# Substitutions in a minibinder against a MarR family regulator

The target is a MarR family transcriptional regulator from Actinomycetota.

Target sequence: MSESPPVEAVVHVAQFRAALRRFMRTSEQIARASGLTPQRYLLLLMIKGAADGSERSTVTELSERLQLAQSTVTELVRRAEEVGLVEREQSTEDGRVALLGLTTEGERRLAKSFTRLEPERAALREMLEHLDAETATA

Starting binder sequence: SPERLSEEEMDRRVNAVLDDAQAAFRRAKAAGSGDYDSILLRLLRNLAALSKFGPPSPETRARAFAVVMAIFFAMQ

Predicted complex (target, then binder):
């Protein structure tokens, strides 16, 4: 029997994770507003929001982040290329490595999905209200 | 200061917050720390604080959501 972590910490983590799941559902609503499937939308998001700021990703990196088999990511990328949302370029550091980036149309579709939508802001506020309430000391 | 900011000023401020979060992520990855929770929380709080002044452009909103999601998935 383990008394680490305390009950408060377990409830806090569970609430945070629940808020993140709601945030994920918001991404599906945003995708539908732009005519993107949820998987295609998430692919574009991961490239656009690459945590190092490059706005470029490899299939291996996307496979790790999305927790999908590389063959699955390769198929998602191929379909996104077919509809003109993603493009490949060779890495300047290693010409055998393909870097995936968004096309102008891919960028436009992402931006279009955020026109007049408030769901992502509501989800963000809800998540932070849980965290702020826990740290507040009146 | 005014109750609301222009879209252009909001873009500038939101992009600065995103740039800072991505720089912090690069440093944490290079150091092998993996402490992405604190980076994400700080990012979300900064974005929430700015949201009171009005929306940024749709392009900047897309970037903001994408950066949040990318850091969230890096925590896996």
């Amino acid at each position: 029997m383990s008394e680490s972590p305390p009950v408060e910490a377990v409830v806090h983590v569970a609430q945070f994770r629940a808020a993140l799941r709601r945030f994920m559902r918001t991404s599906e609503q945003i995708a539908r507003a732009s005519g993107l499937t949820p998987q295609r939308y998430l692919l574009l998001l991961m490239i656009k929001g690459a945590a190092d700021g490059s706005e470029r990703s490899t299939v291996t990196e996307l496979s790790e982040r999305l927790q999908l088999a590389q063959s699955t990511v390769t198929e998602l990328v191929r379909r996104a290329e077919e509809v003109g949302l993603v493009e490949r370029e060779q890495s300047t550091e290693d010409g055998r490595v393909a870097l995936l980036g968004l096309t102008t149309e891919g960028e436009r579709r992402l931006a279009k999905s955020f026109t007049r939508l408030e769901p992502e802001r509501a989800a963000l506020r809800e998540m932070l209200e849980h965290l702020d309430a826990e740290t507040a000391t009146a | 200061s005014p109750e609301r900011l222009s879209e252009e000023e909001m873009d500038r401020r939101v992009n600065a917050v995103l740039d800072d979060a991505q720089a912090a992520f690069r440093r944490a990855k290079a150091a092998g720390s993996g402490d992405y929770d604190s980076i994400l929380l700080r990012l979300l709080r900064n974005l929430a604080a700015l949201s009171k002044f009005g929306p940024p452009s749709p392009e900047t909103r897309a970037r903001a959501f994408a950066v949040v999601m990318a850091i969230f998935f890096a925590m896996q």

All structures and effects on binding described here come from computational prediction, and none from experiment.

## 1. Candidate F25W

The starting binder is the first template, which is replaced only when a candidate outranks it. F25W enlarges a helix 1 ring resting against target A51. The predicted effect is negative. No reliable binding mode emerges, perhaps because the indole fits poorly beside this target loop.

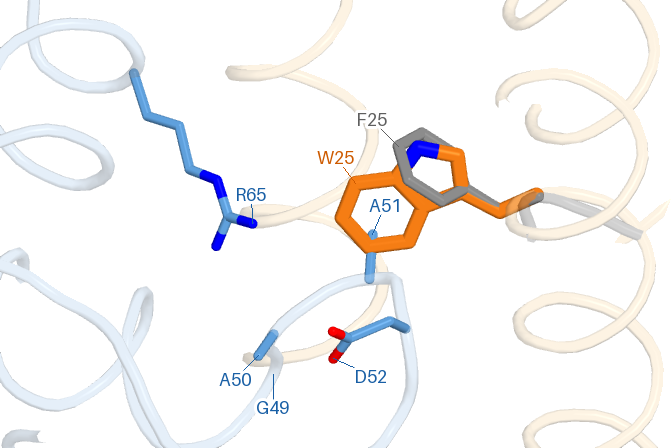
F25W overlaid on the template pose near target A51 and D52, with the old side chain gray, the new one orange and target residues blue. Here and below, any dashes link polar atoms that lie close in one sampled model; the text counts only contacts that most of the models share.

## 2. Candidate R26Y/L44I/Q76M

Binder R26 touches target D52, binder L44 meets target L128, and the binder's terminal Q76 has no steady partner. The candidate ranks lower. Its placement is uncertain, and charge loss near the aspartate cannot be separated from the other changes.

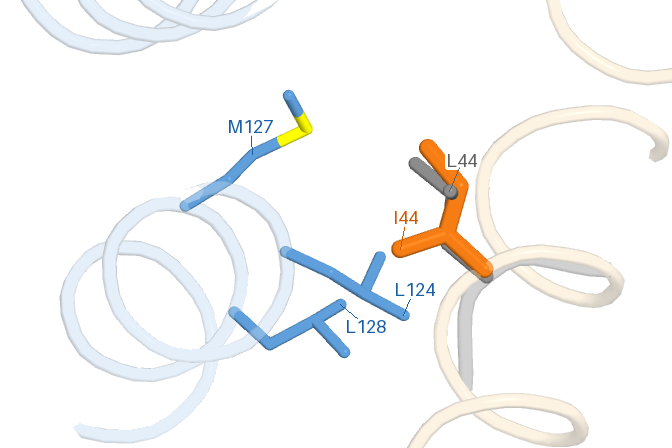
L44I on the template pose, near target L124, M127 and L128.

## 3. Candidate Q22S/R45S/A66F

Binder Q22 hydrogen-bonds to the target A50 backbone and touches A51. Binder R45 forms a salt bridge with target D132, and binder A66 lies against target K48. The calculation disfavors the combination and finds no dependable pose. Shortened polar side chains or the added ring could be responsible.

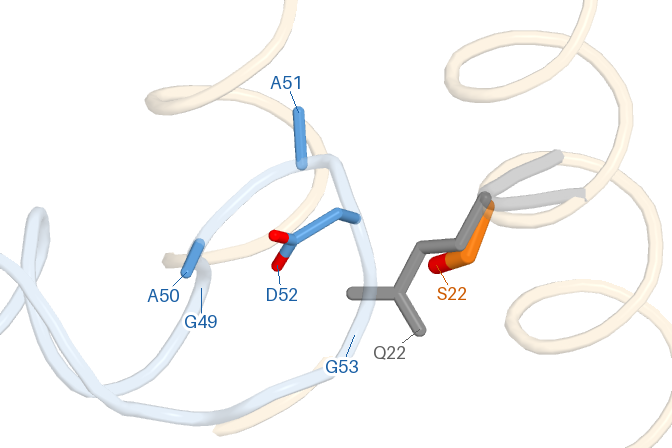
Q22S on the template pose, near target A50 and A51.

## 4. Candidate F65L/A66Y/F73D

In binder helix 3, F65 contacts target F23, S27, L45 and F114, while A66 meets target K48 and F73 meets target L42, M46 and R65. This is a poorer predicted binder. Its position is unresolved; aspartate plausibly suits the largely nonpolar patch badly, although no substitution is isolated.

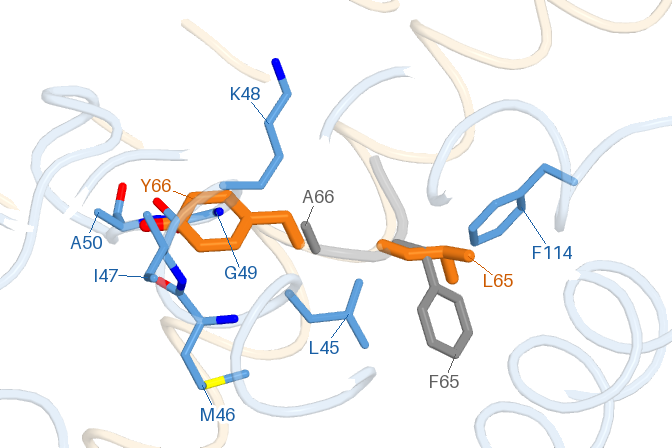
F65L and A66Y on the template pose, near target L45, K48 and F114.

## 5. Candidate F65D

Here only the binder ring amid target F23, S27, L45 and F114 is replaced. The change is predicted to destabilize the complex. No trustworthy arrangement remains, probably because burying a carboxylate among hydrophobic side chains is costly.

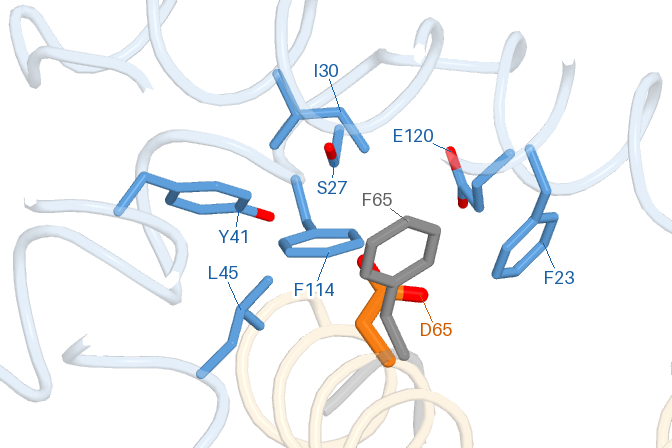
F65D on the template pose, near target F23, L45 and F114.

## 6. Candidate R26I/L47V/F72M

Binder R26 adjoins target D52, binder L47 has no regular contact, and binder F72 covers target L20 and M24. The candidate ranks below the template. It cannot be placed reliably, so the loss of the ring is only one possible cause.

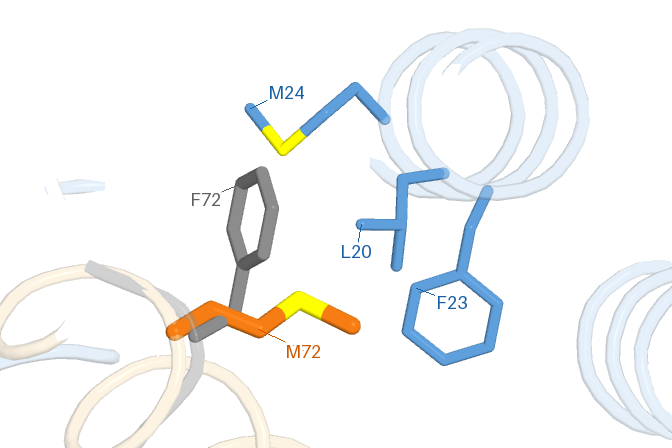
F72M on the template pose, near target L20, F23 and M24.

## 7. Candidate A62R

The methyl group of binder A62, in helix 3, sits against target A111. Arginine here is disfavored by the calculation. The binding mode becomes uncertain, suggesting too little room for a long, charged side chain.

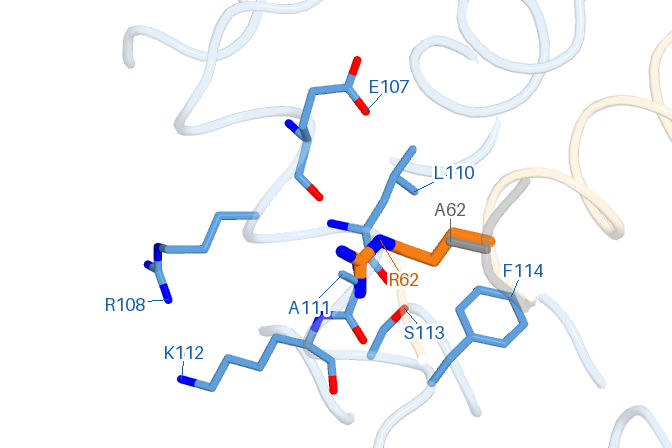
A62R on the template pose, near target L110, A111 and F114.

## 8. Candidate F25L

Leucine replaces the binder ring beside target A51. The predicted effect is negative, and the pose is ill-defined. Since both larger and smaller hydrophobic residues rank lower, this template may depend on the shape of phenylalanine.

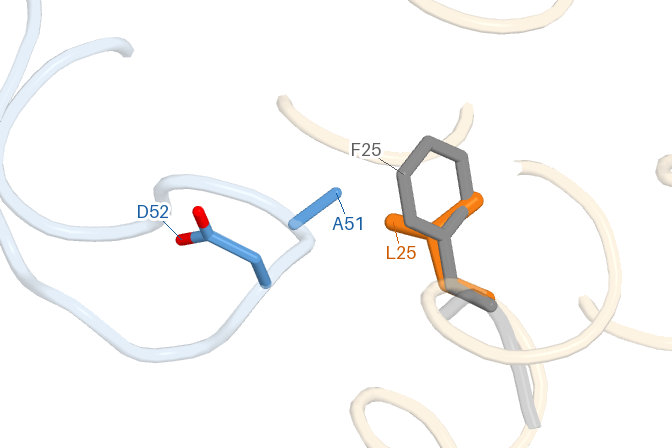
F25L on the template pose, near target A51 and D52.

## 9. Candidate F65M

Methionine replaces binder F65 among target F23, S27, L45 and F114. The candidate is a better predicted binder and becomes the template. Binder M65 retains target F23 and F114 and reaches R121. Elsewhere, binder L40 gains target L20, while binder R61 leaves target F114. A flexible, unbranched chain may fit this hydrophobic site more easily than a rigid ring.

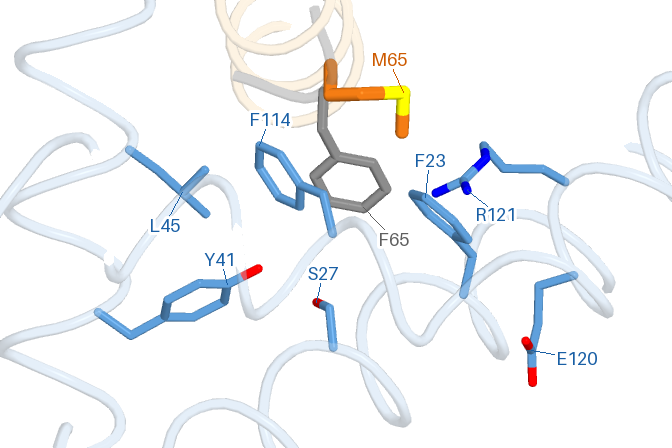
F65M near target F23, F114 and R121.

## 10. Candidate A70T

Binder A70, in helix 3, lies against target M46 and G49. Threonine is predicted to destabilize the complex greatly. No convincing pose is found; in this template's arrangement, a branched side chain may crowd the target helix.

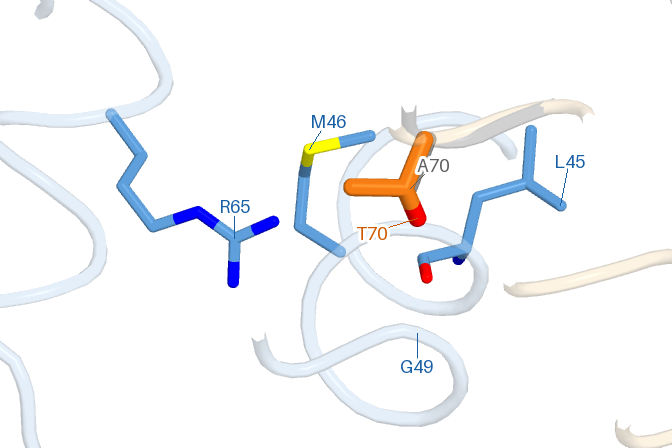
A70T on the template pose, near target M46 and G49.

## 11. Candidate L18A/D20E/E59R

Binder L18 and D20 in helix 1 and E59 in helix 3 all lack steady target contacts. The candidate ranks lower. The pose shifts, with binder R59 grazing target A51 and G53, while A18 and E20 remain unengaged. Binder F25 and R26 gain target Q67, and binder R26 forms a salt bridge with target E64. However, binder Q22 and R26 lose hydrogen bonds to the target A50 and A51 backbone, a loss the gains may not offset.

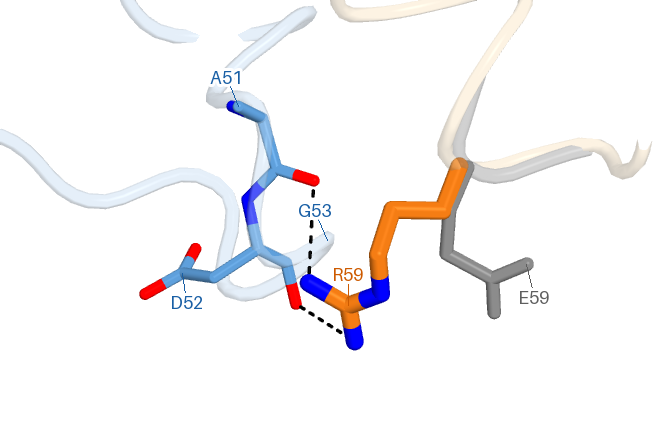
E59R near target A51, D52 and G53, with the old binder laid onto the new pose.

## 12. Candidate L40R/M65L/M75I

Binder L40 contacts target L20, binder M65 meets target F23, F114 and R121, and binder M75 brushes target R17. The calculation strongly disfavors this set, leaving its placement unsettled. Charge beside target L20 or branching at binder position 65 could each contribute.

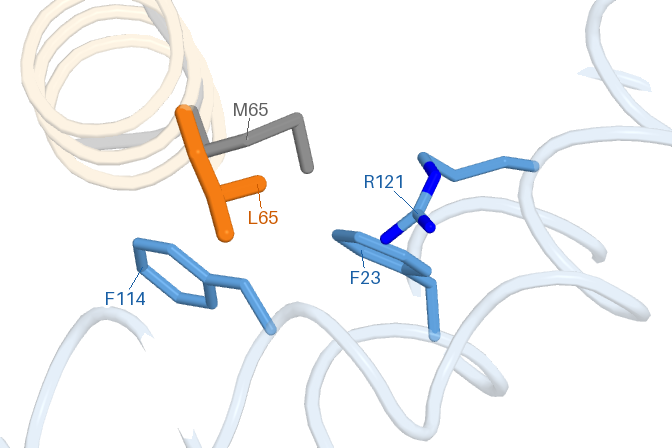
M65L on the template pose, near target F23, F114 and R121.

## 13. Candidate E59R/A70T/F73Y

Binder E59 has no steady partner, binder A70 meets target M46 and G49, and binder F73 touches target M46. The candidate ranks far higher, and all three substitutions enter the template.

The pose shifts. Binder R59 lies along target K48, G53 and E55, binder T70 only skims target M46 and R65, and binder Y73 hydrogen-bonds to target E28. Binder R61 regains target F114, and binder A62 gains target L45 and K48, while helix 1 loses its hydrogen bonds to the target A50 and A51 backbone.

The tyrosine hydroxyl offers a donor that phenylalanine lacks, and the shift may make room for threonine, which was disfavored alone. No single substitution can be credited.

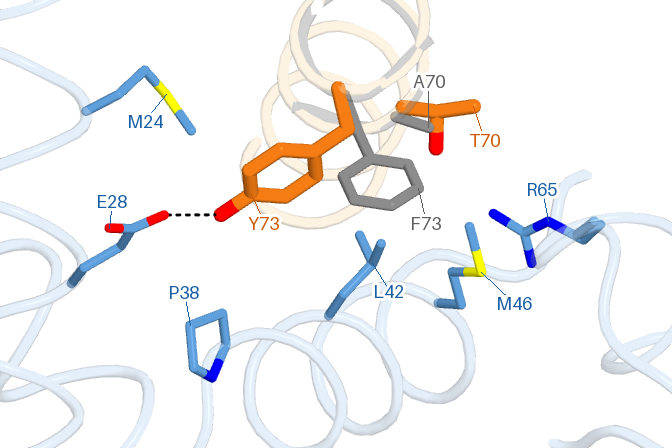
F73Y and A70T near target E28, M46 and R65, with the old binder laid onto the new pose.

## 14. Candidate M65S

Binder M65 now nestles among target F23, L45 and F114. Serine gives a much poorer predicted binder. Its pose is unreliable, consistent with a small polar residue leaving the hydrophobic site unfilled.

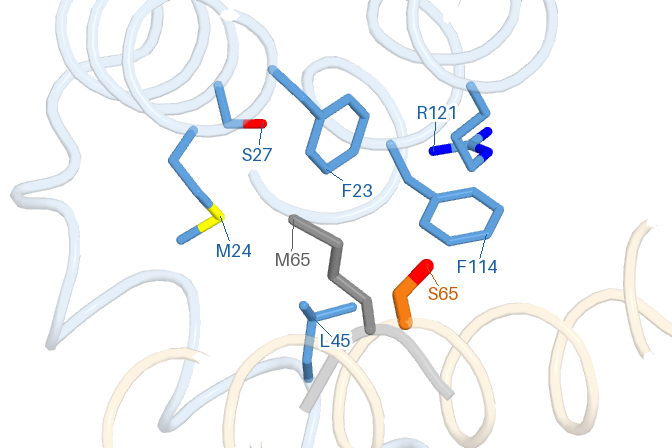
M65S near target F23, L45 and F114.

## 15. Candidate R63V

Binder R63, in helix 3, extends across target G49 and A51. The predicted effect is strongly negative. Valine keeps only target G49. Binder R59 also loses target K48 and binder F72 loses target R21, although binder R61 gains a salt bridge with target E118. Arginine's reach to the loop may help seat the whole helix.

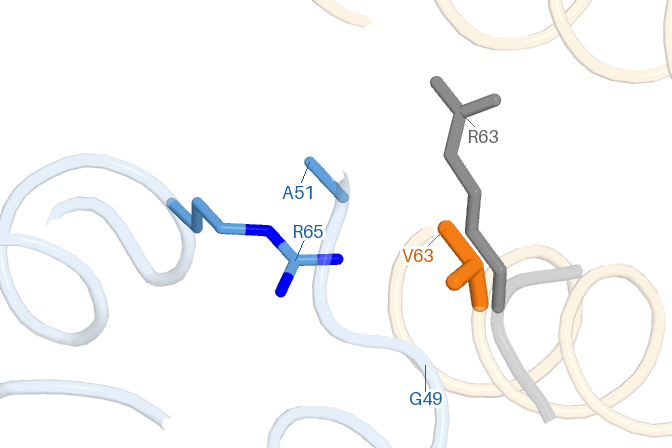
R63V near target G49, A51 and R65.

## 16. Candidate D37N/T70I/Y73E

Binder D37, in helix 2, forms a salt bridge with target R17. Binder T70 lightly touches target M46 and R65, and binder Y73 hydrogen-bonds to target E28. The candidate ranks far lower.

Binder N37 still hydrogen-bonds to target R17 and binder I70 meets target L42 and M46, but binder E73 has no steady partner. Binder R63 loses target A51, and binder M65 trades target F114 for M24. Losing the charge pair and placing an acid near target E28 may both matter.

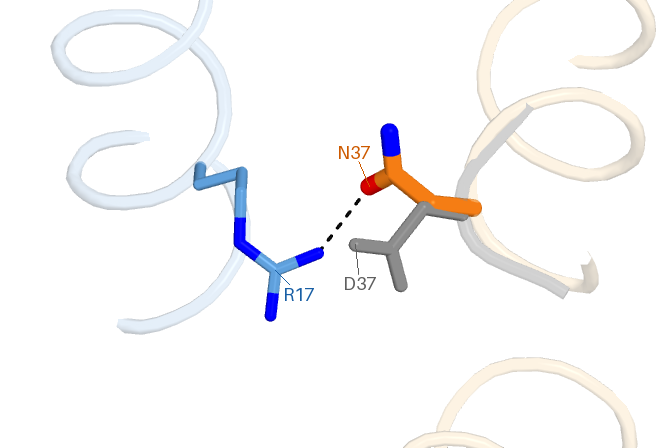
D37N beside target R17.

## 17. Candidate A66V

Binder A66 sits against target L45. Valine is strongly disfavored by the calculation. No dependable binding mode remains, suggesting that the helices approach too closely for its extra methyl groups.

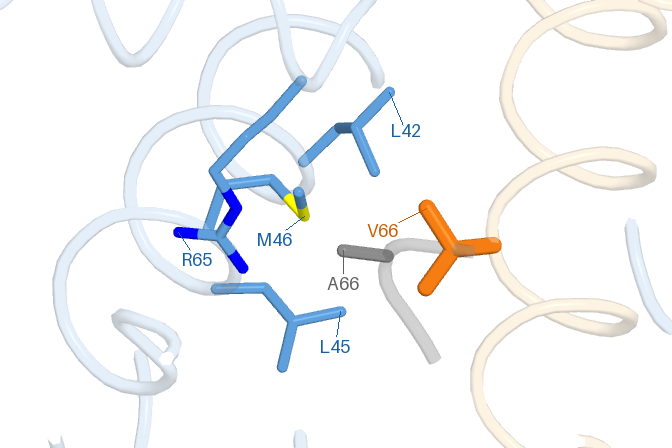
A66V near target L42, L45 and M46.

## 18. Candidate D37G/L44M/Y73R

Binder D37 pairs with target R17, binder L44 contacts target F16, and binder Y73 bonds to target E28. The set is predicted to destabilize the complex severely. The pose is undetermined, even though arginine could in principle pair with the glutamate. Glycine removes a charge and may loosen helix 2, but its share is unknown.

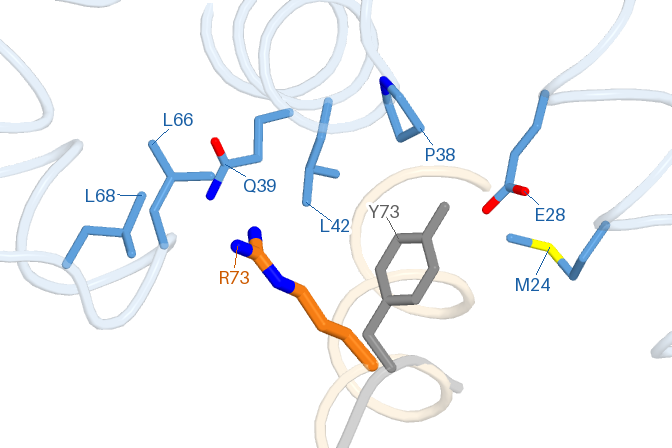
Y73R on the template pose, near target M24, E28 and L42.

## What the predictions favor

The best design is candidate 13, carrying E59R/F65M/A70T/F73Y. It ranks far above the start, and its interface is modelled with confidence.

Final binder sequence: SPERLSEEEMDRRVNAVLDDAQAAFRRAKAAGSGDYDSILLRLLRNLAALSKFGPPSPRTRARAMAVVMTIFYAMQ

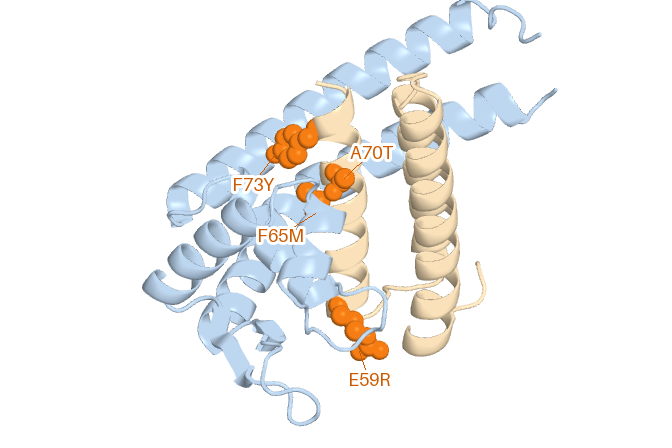
The final complex, with the target pale blue, the binder pale orange and side chains that differ from the start as orange spheres.

The predictions favor a hydrophobic core carried by binder helix 3. Methionine is the preferred residue among those tried at position 65, facing target F23, L45 and F114, with small alanines at binder positions 62 and 66. Binder M69 and F72 extend the core over target L20, M24, Y41 and L42, while helix 2 leucines 40, 41 and 44 cover target L20 and F16.

Around this core, the favored design places long arginines at binder positions 59 and 63 along the target's K48–E55 stretch. It pairs binder D37 with target R17, binder R45 with target D132, and binder Y73 with target E28. Of these polar positions, only 63 is tested alone.

The calculations argue against aspartate or serine at binder position 65, added bulk at 62 or 66, and shortening R63 to valine. Threonine at 70 is accommodated only alongside E59R/F73Y, so a substitution's predicted value can depend on its neighbors and the pose.